# Reshaping a nanobody against thioredoxin

The surface of thioredoxin covered by this nanobody ran from a strand, across a short loop, and onto the neighboring helices. It mixed hydrophobic side chains with polar ones and offered exposed backbone for hydrogen bonding.

Target sequence: MSTHEITLENFGATVEQDGIVLLDFWAGWCGPCRQFAPVFDKAAQAHPDITFGKIDTEAQQQLAGSLGIRSIPTLMAFRDGVLVFNQPGALPAAQFEQLIDAVEGLDMDEVRAEIAKSESDQASS

Starting binder: QVKLQESGGGLVQPGESLTLSCAVSVRRSTLLFMGWYRQAPGKQREMVASILGKKVIAYLDSVKGRFTVSRDNTKNTVKLQMNSLKPEDTAIYYCNALDYKGGGPENYWGQGTQVTVSS

Predicted complex (target, then binder):
């Protein structure tokens, strides 16, 4: 299927896989979330090589809380297990496709190298 | 510990220009996402312009062609050039960045800078 239900139990395995994972944090009471859902679903159909996951924040309160979700909709992107996008708000379809393109264009060797430097700096404090 | 400092806001007349600047307190090339948001009184905060890595990924439709976002990684700054300003651009403008700081990724927000375009 095009999109996957994400829970506390499957979150880790989902985001740690190679490739791109996009997550939509939503709730049934959230009007803007309902407006974004068809944009997210359509992108999932257009990008079968990307994992699209939905997190129902009412059903997954512990997961959403541990991830620091303070408002919905919130959109996250992981690439090769690295969180590279985490922003509140929905994107119109054209902007969502530009986000996907930008995530695909990241130099992950550079990203990982910078994270390693950041971790080394933190450890010395 | 990462802090974002916006500057460049002010009061202008319609048709004038402003340049907003966002300085990041940590000199690193690890800032993956940086963006500008705005919030007018009584409205929800909306993304105005953003960059992920080296690519501009978004402009709000109402600012396309008038606003340009750019990033100078050597100075750890993101700028928003705002041309042909209109009264509807009046808002507090916020800088946002995603950064890794030892304990995992976190979003950082500036305090905001007021832009007022007289009507």
């Amino acid at each position: 299927m095009s999109t996957h239900e994400i829970t506390l139990e499957n979150f880790g395995a989902t985001v740690e896989q190679d490739g791109i994972v996009l997550l939509d944090f939503w709730a049934g009471w959230c009007g803007p979330c309902r407006q974004f859902a068809p944009v997210f679903d359509k992108a999932a159909q257009a990008h079968p090589d990307i994992t699209f996951g939905k997190i129902d924040t009412e059903a997954q309160q512990q997961l959403a809380g541990s991830l620091g979700i303070r408002s919905i909709p919130t959109l996250m992107a992981f690439r090769d297990g690295v969180l590279v996008f985490n922003q509140p708000g929905a994107l119109p379809a054209a902007q969502f496709e530009q986000l996907i393109d930008a995530v695909e264009g990241l130099d992950m060797d550079e990203v990982r190298a910078e994270i390693a430097k950041s971790e080394s700096d933190q450890a010395s404090s | 510990q990462v802090k974002l400092q916006e500057s460049g806001g002010g009061l202008v007349q319609p048709g004038e220009s402003l340049t907003l600047s966002c300085a990041v307190s940590v000199r690193r090339s690890t800032l993956l996402f940086m963006g500008w948001y705005r919030q007018a009184p009584g409205k929800q905060r909306e993304m105005v312009a953003s960059i992920l890595g080296k690519k501009v990924i978004a402009y709000l439709d109402s600012v396309k062609g008038r606003f340009t976002v750019s990033r100078d990684n050597t100075k750890n700054t993101v700028k928003l050039q705002m041309n042909s300003l209109k009264p509807e651009d009046t808002a507090i403008y916020y800088c946002n960045a995603l950064d890794y700081k030892g304990g995992g990724p976190e979003n950082y927000w500036g305090q905001g800078t007021q832009v007022t375009v007289s009507s």

Numbering is sequential along each chain and follows no antibody scheme. The structures and effects described here all came from computation, not experiment.

At the start, the binder's CDR3 lay along the target's Val82–Gln87 stretch, CDR2 covered the target helix around Gln95–Val103, and CDR1 reached toward the target's Val111–Ser118. In each round, a script made one or more swaps in the running best.

## Round 1: Y100N/G102E

In CDR3, Tyr100 packed on the target's Val82 and Ile115 and hydrogen-bonded to its Leu83 backbone and Ser118. The binder's Gly102 only grazed the target's Ser118 and Gln122.

Judged against the running best, Y100N/G102E conferred diminished predicted binding and was dropped. The variant could not be placed reliably on the target. Losing the ring's hydrophobic packing was a plausible cause, but the added negative charge could also have mattered.

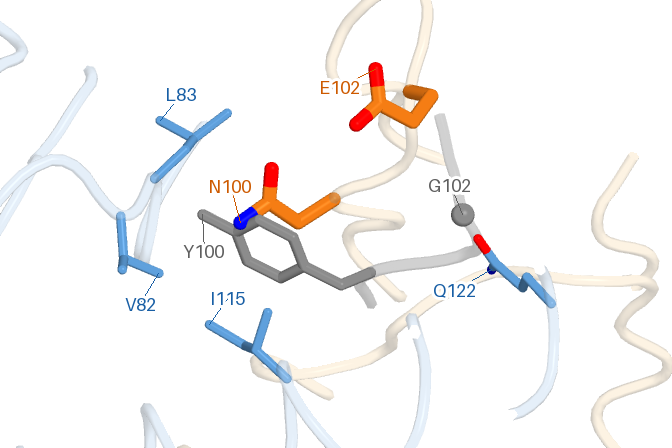
Y100N/G102E near the target's Val82, Leu83, Ile115 and Gln122, with old side chains in gray, new ones in orange and target residues in blue. Each close-up shows one of several predicted models, with close polar atoms joined by dashes; a bond that most other predictions lack is treated as absent in the text.

## Round 2: L32Q/K101S

Leu32 in CDR1 packed on the target's Val84 and Val111, while Lys101 in CDR3 brushed its Ser118 and Gln122.

Carrying L32Q/K101S, the binder formed a modelled interaction far stronger than that of the running best, and both swaps were kept. The binder's Gln32 retained only the packing on Val111, its Ser101 stayed marginal, and its Leu52 gained the target's Leu106. These modest changes did not explain so large a gain, and neither swap could be credited alone.

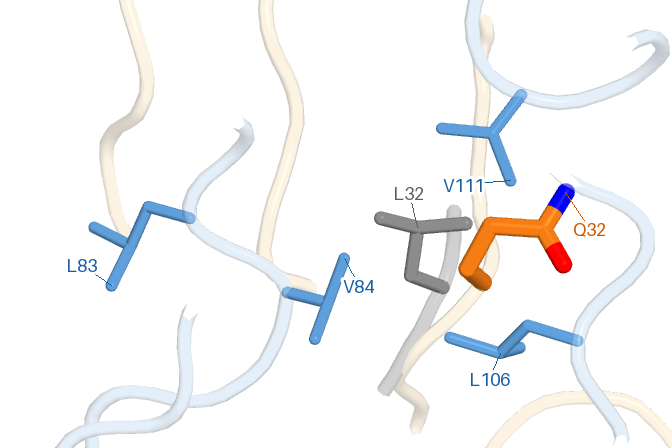
L32Q beside the target's Leu83, Val84, Leu106 and Val111.

## Round 3: V56N

Val56 in CDR2 made only glancing contact with the target's Gln98.

V56N was predicted to render the binder far less potent than the running best and was discarded. Asn56 was just as peripheral, but the binder shifted: its Gln32 left the target's Val111, and its Phe33 and Met47 left the target's Gln87. The penalty seemed to come from this repositioning, since the asparagine had no local contact to account for it.

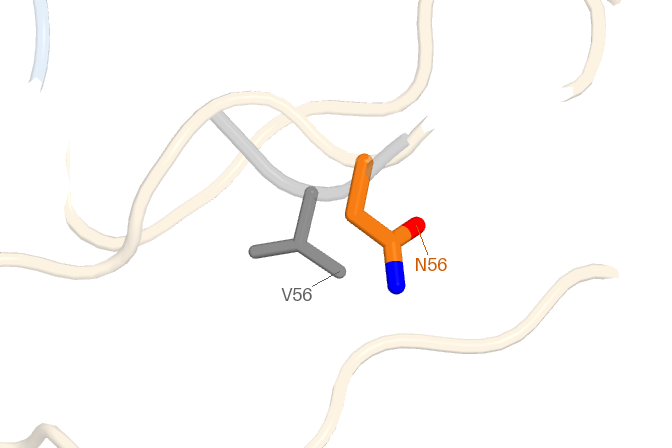
V56N, with no target residue close enough to be drawn.

## Round 4: M34V/A58I/G102R/P105L

Met34 in CDR1 had no lasting target contact, and Ala58 in CDR2 skimmed the target's Leu91, Gln95 and Gln98. In CDR3, Gly102 grazed the target's Gln122 and Pro105 packed on its Leu83.

Against the running best, this variant won on predicted affinity and replaced it. The binder's Ile58 packed on the target's Gln95, Gln98, Leu99 and Ala102, and the binder's Leu105 spanned the target's Leu83, Val84 and Phe85. Arg102 of the binder made a backbone hydrogen bond with Gln122, while Val34 still had no steady partner.

The larger aliphatic side chains probably buried enough surface to outweigh packing lost by the binder's Met47 and Ile57, although no swap was tested alone.

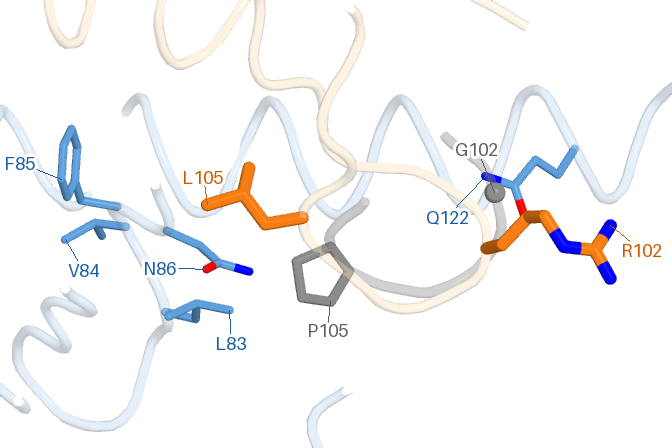
P105L and G102R with the target's Leu83 to Asn86 and Gln122.

## Round 5: L105I

Leu105 in CDR3 lay across the target's Leu83, Val84 and Phe85.

Relative to the running best, L105I greatly weakened the computed association, so leucine stayed. No dependable binding arrangement emerged. Isoleucine is the same size as leucine but branches closer to the backbone, which suggests that this site depended on shape as well as hydrophobicity.

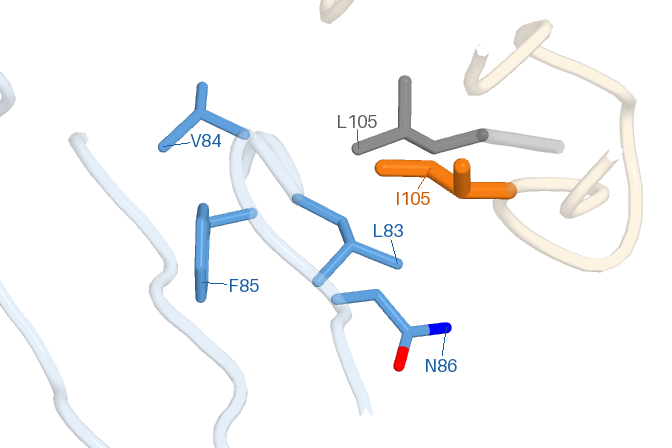
L105I against the target's Leu83, Val84, Phe85 and Asn86.

## Round 6: L52R/L105Y

Leu52 in CDR2 rested on the target's Ala102, Val103 and Leu106, and the binder's Leu105 covered the target's Leu83 to Phe85.

Compared with the running best, L52R/L105Y conferred sharply diminished predicted binding and was rejected. The binder moved, and its Arg52 packed on the target's Val111 and formed a salt bridge with Glu114. The binder's Tyr105 held only Leu83, and its Asn96 lost a hydrogen bond to the target's Gln87. The salt bridge and other new contacts apparently could not make up for disturbing two hydrophobic patches.

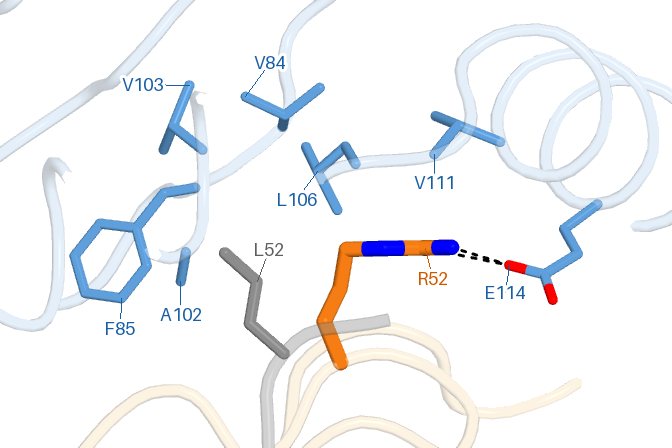
L52R among the target's Val84, Phe85, Ala102, Val103, Leu106, Val111 and Glu114.

## Round 7: F33W/Y59E/S101R/N107R

Phe33 in CDR1 packed on the target's Phe85, and Tyr59 in CDR2 made a backbone hydrogen bond with its Gln98. In CDR3, Ser101 brushed the target's Ser118 and Gln122, while Asn107 hydrogen-bonded to its Asn86 backbone and Gln87.

With these swaps, the modelled interaction was far weaker than that of the running best, and none was kept. The complex had no trustworthy geometry. Crowding by tryptophan or arginine near the target strand was possible, but the cause could not be singled out.

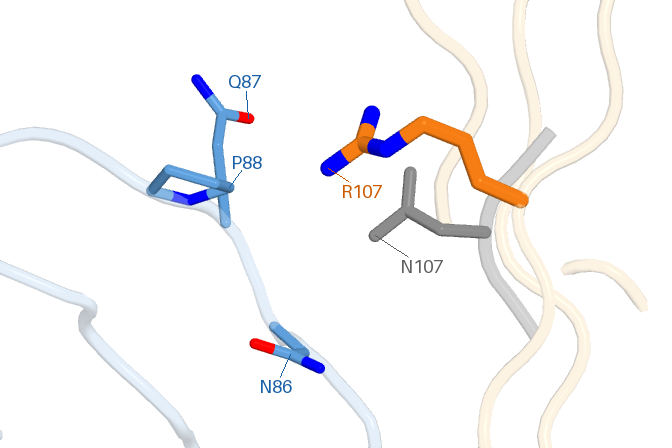
N107R next to the target's Asn86, Gln87 and Pro88.

## Round 8: V56N

The round 3 swap was now applied to a binder whose Val56, in CDR2, packed on the target's Ala102.

Here V56N was predicted to make the binder more potent than the running best, and it was adopted. Asn56 packed on the target's Ala102 and Gly105. Elsewhere, the binder's Phe33 moved from the target's Phe85 to Val84, and its Trp109 gained the target's Pro88, among other exchanges.

The round 4 swaps had probably brought this position close enough to the helix for asparagine to be useful. The same swap could thus have opposite effects in different backgrounds.

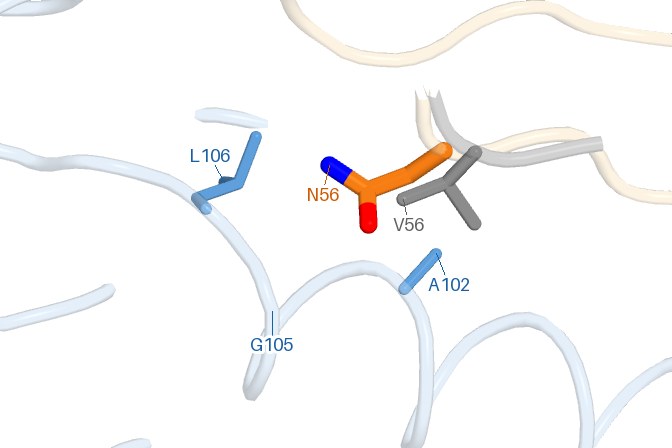
V56N beside the target's Ala102, Gly105 and Leu106.

## Round 9: T30S

Thr30 in CDR1 packed on the target's Glu114.

Against the running best, the T30S variant came out ahead on predicted affinity and was carried forward. Ser30 kept that contact. The binder's Gln32 left Glu114 to pack on the target's Val84 and hydrogen-bond to its backbone, and the binder's Phe33 returned to Phe85. Removing a methyl group may have let CDR1 settle against the strand, although framework Tyr37 lost its hydrogen bond to the target's Gln87.

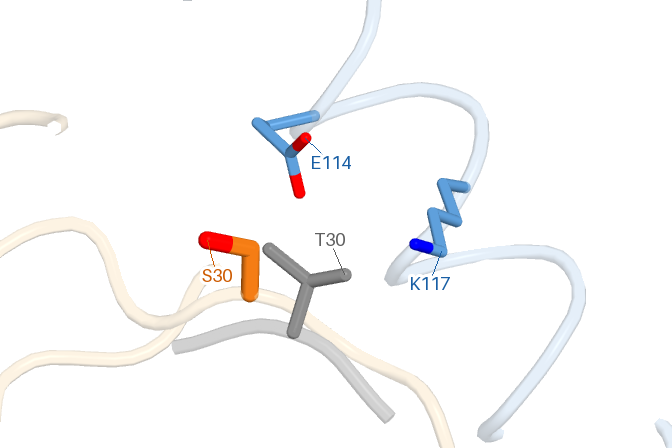
T30S near the target's Glu114 and Lys117.

## Round 10: R28V/Y100R

By now Arg28 in CDR1 only skimmed the target's Lys117 and Asp121. Tyr100 in CDR3 packed on the target's Val111 and Ile115 and hydrogen-bonded to its Leu83 backbone and Ser118.

R28V/Y100R left the computed association essentially unaltered, and the running best stood. Val28 had no steady partner. Arg100 kept the Leu83 bond and Ile115 packing, probably because arginine also combines a long nonpolar stem with a hydrogen-bonding tip. New contacts, including a salt bridge from the binder's Lys54 to the target's Glu114, may have offset the rest.

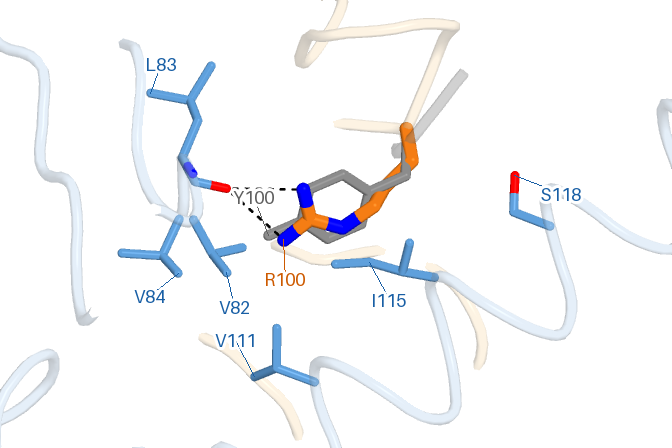
Y100R with the target's Val82, Leu83, Val84, Val111, Ile115 and Ser118.

## Round 11: L52I

Leu52 in CDR2 sat on the target's Ala102, Val103 and Leu106.

Judged against the running best, L52I conferred diminished predicted binding and was dropped. Ile52 touched the target's Phe85 and Ala102 but no longer packed on Val103 or Leu106, and the binder's Asn56 lost the target's Gly105. Leucine's more distant branch point probably reached this patch better.

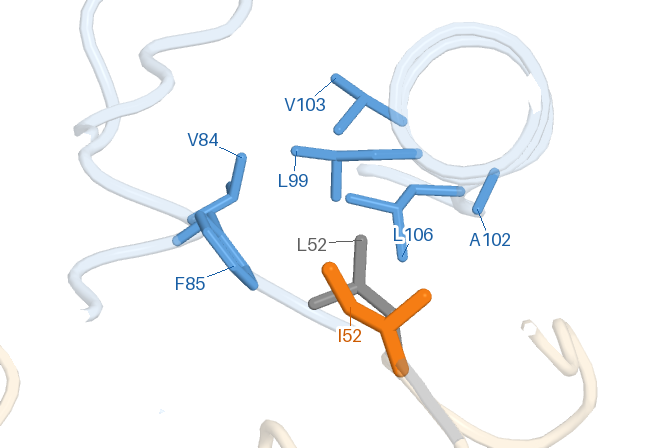
L52I among the target's Phe85, Ala102, Val103 and Leu106.

## Round 12: Y59S

Tyr59 in CDR2 made a backbone hydrogen bond with the target's Gln98.

Carrying Y59S, the binder formed a modelled interaction that roughly matched that of the running best, so tyrosine stayed. Ser59 made the same bond, though the binder's Gln32 stopped packing on the target's Val84. The ring seemed to add little, as expected for a contact made through the backbone.

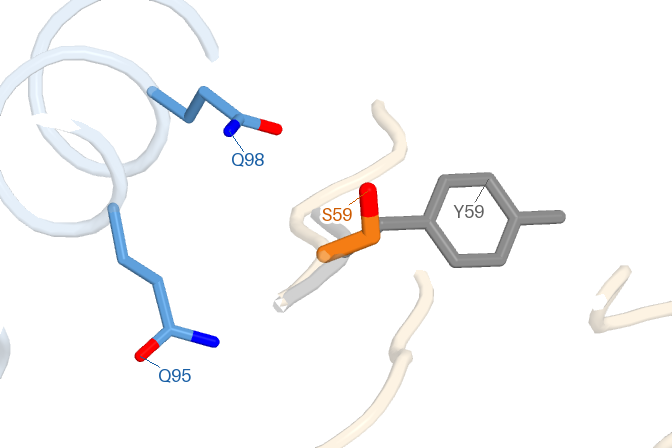
Y59S near the target's Gln95 and Gln98.

## Round 13: R28V/I57L/D99R

Arg28 in CDR1 grazed the target's Lys117 and Asp121, Ile57 in CDR2 grazed its Gln98, and Asp99 in CDR3 had no lasting contact.

These swaps were predicted to render the binder more potent than the running best, and all were retained. Val28 had no steady partner, Leu57 remained marginal, and the binder's Arg99 just reached the target's Gln122. The binder also lost Gln32's packing on Val84 and Asn107's bond to the Asn86 backbone, so the contacts did not explain the gain.

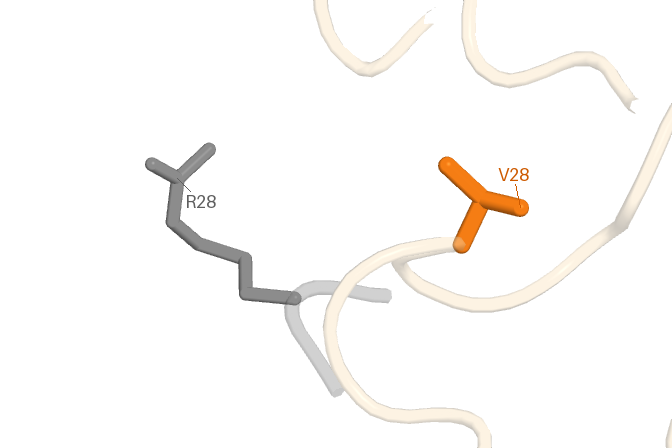
R28V, with the old binder laid onto the new pose and no target residue near enough to be drawn.

## Round 14: N96T/L98S/Y100F

In CDR3, Asn96 hydrogen-bonded to the target's Gln87 and Leu98 packed on its Phe85. The binder's Tyr100 bonded to the target's Leu83 backbone and packed on its Val111 and Ile115.

Against the running best, this variant about tied on predicted affinity and was not adopted. The binder's Thr96 hardly reached Gln87, but its Ser98 and Tyr37 now hydrogen-bonded there. Phe100, lacking a hydroxyl, gave up the Leu83 bond, yet packed on the target's Val111, Glu114 and Ile115 and made backbone bonds with its Ser118 and Gln122. Gains and losses appeared to cancel.

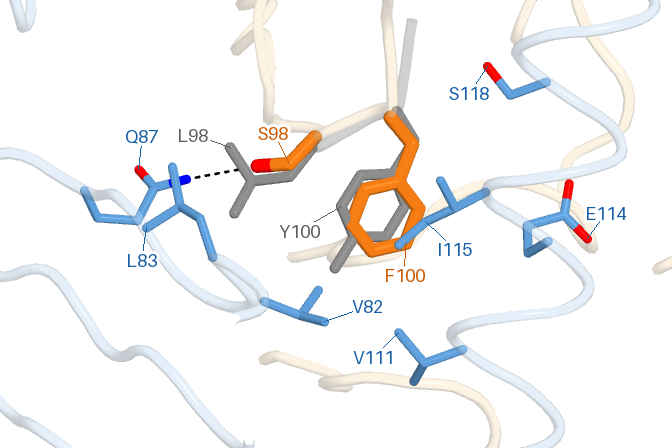
Y100F and L98S with the target's Leu83, Gln87, Val111, Glu114, Ile115 and Ser118.

## Round 15: N96Q/L98Q/Y100W/R102T

The binder's Asn96, Leu98 and Tyr100 began with the same contacts as in round 14, and its Arg102, also in CDR3, packed on the target's Gln122.

Relative to the running best, these swaps weakened the computed association and were discarded. The binder's Gln96 kept the Gln87 bond, and its Gln98 traded Phe85 for the target's Asn86 and Gln87. Trp100 kept the Leu83 bond and extended its packing to Glu114, while Thr102 barely reached Gln122. The contacts gave no clear cause, though burying more polar groups may have cost more than their bonds returned.

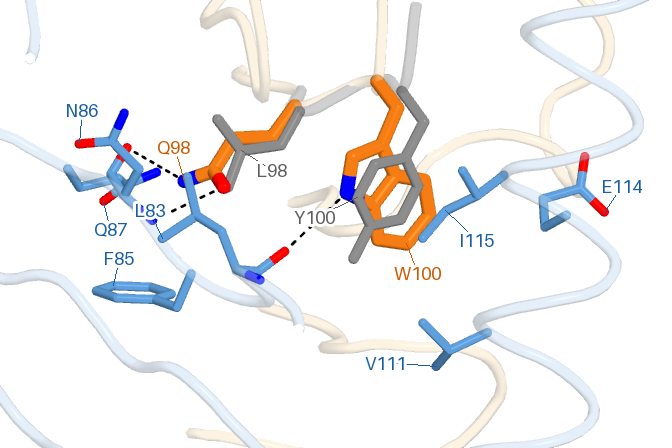
Y100W and L98Q with the target's Leu83, Phe85, Asn86, Gln87, Val111, Glu114 and Ile115.

## Round 16: I58Q/N107R

Ile58 in CDR2 packed on the target's Gln95, Gln98, Leu99 and Ala102, and Asn107 in CDR3 hydrogen-bonded to its Gln87.

Compared with the running best, I58Q/N107R conferred greatly diminished predicted binding and was rejected. The binder's Gln58 packed only on the target's Gln98, whereas Arg107 kept the Gln87 bond and added packing there. Lost hydrophobic coverage of the helix was the likelier cause, but arginine at 107 had also appeared in round 7 and could not be cleared.

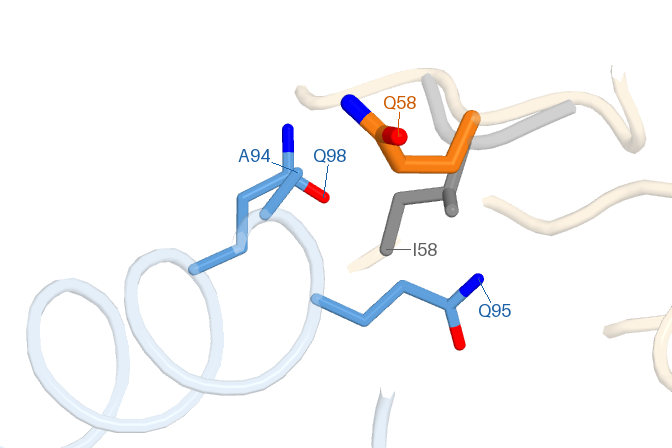
I58Q near the target's Ala94, Gln95 and Gln98, with the old binder laid onto the new pose.

## What this target wants from a binder

The best design came from round 13 and combined R28V/T30S/L32Q/M34V/V56N/I57L/A58I/D99R/K101S/G102R/P105L. Its interface was modelled with confidence, and it was predicted to bind far better than the starting nanobody.

Final binder: QVKLQESGGGLVQPGESLTLSCAVSVRVSSLQFVGWYRQAPGKQREMVASILGKKNLIYLDSVKGRFTVSRDNTKNTVKLQMNSLKPEDTAIYYCNALRYSRGGLENYWGQGTQVTVSS

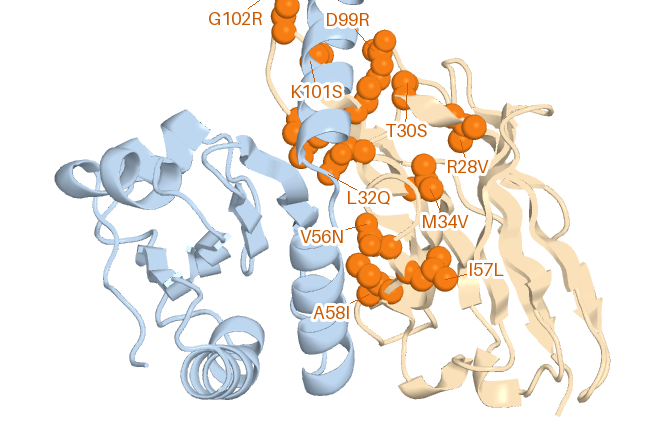
The final complex, with the target in pale blue, the binder in pale orange and the side chains that differ from the start as orange spheres.

The predictions favored well-shaped aliphatic side chains at three binder positions. Leu105 covered the target's Leu83 to Phe85, Leu52 covered its Ala102, Val103 and Leu106, and Ile58 lay along its Gln95–Ala102 helix face. The two leucines had the firmest support, since even isoleucine alone was worse at either site. The binder's Phe33 and Leu98 added packing on the target's Phe85.

Binder position 100 appeared to suit a large side chain able to reach the target's Ile115. Tyrosine was retained, while arginine and phenylalanine appeared in variants that tied. Polar contacts came from the binder's Asn96 and Asn107 to the target's Gln87, and from its Gln32 to the Val84 backbone. Serine was favored at binder position 30, and asparagine at 56 only once that position already met the helix. Position 59 tolerated losing its ring.

The predictions argued against isoleucine at binder positions 52 and 105. Less certainly, because other swaps came with them, they also disfavored arginine at 52 or 107, glutamine at 58, tyrosine at 105 and asparagine at 100. An added salt bridge or hydrogen bond was no guarantee of a predicted gain when hydrophobic packing was given up for it.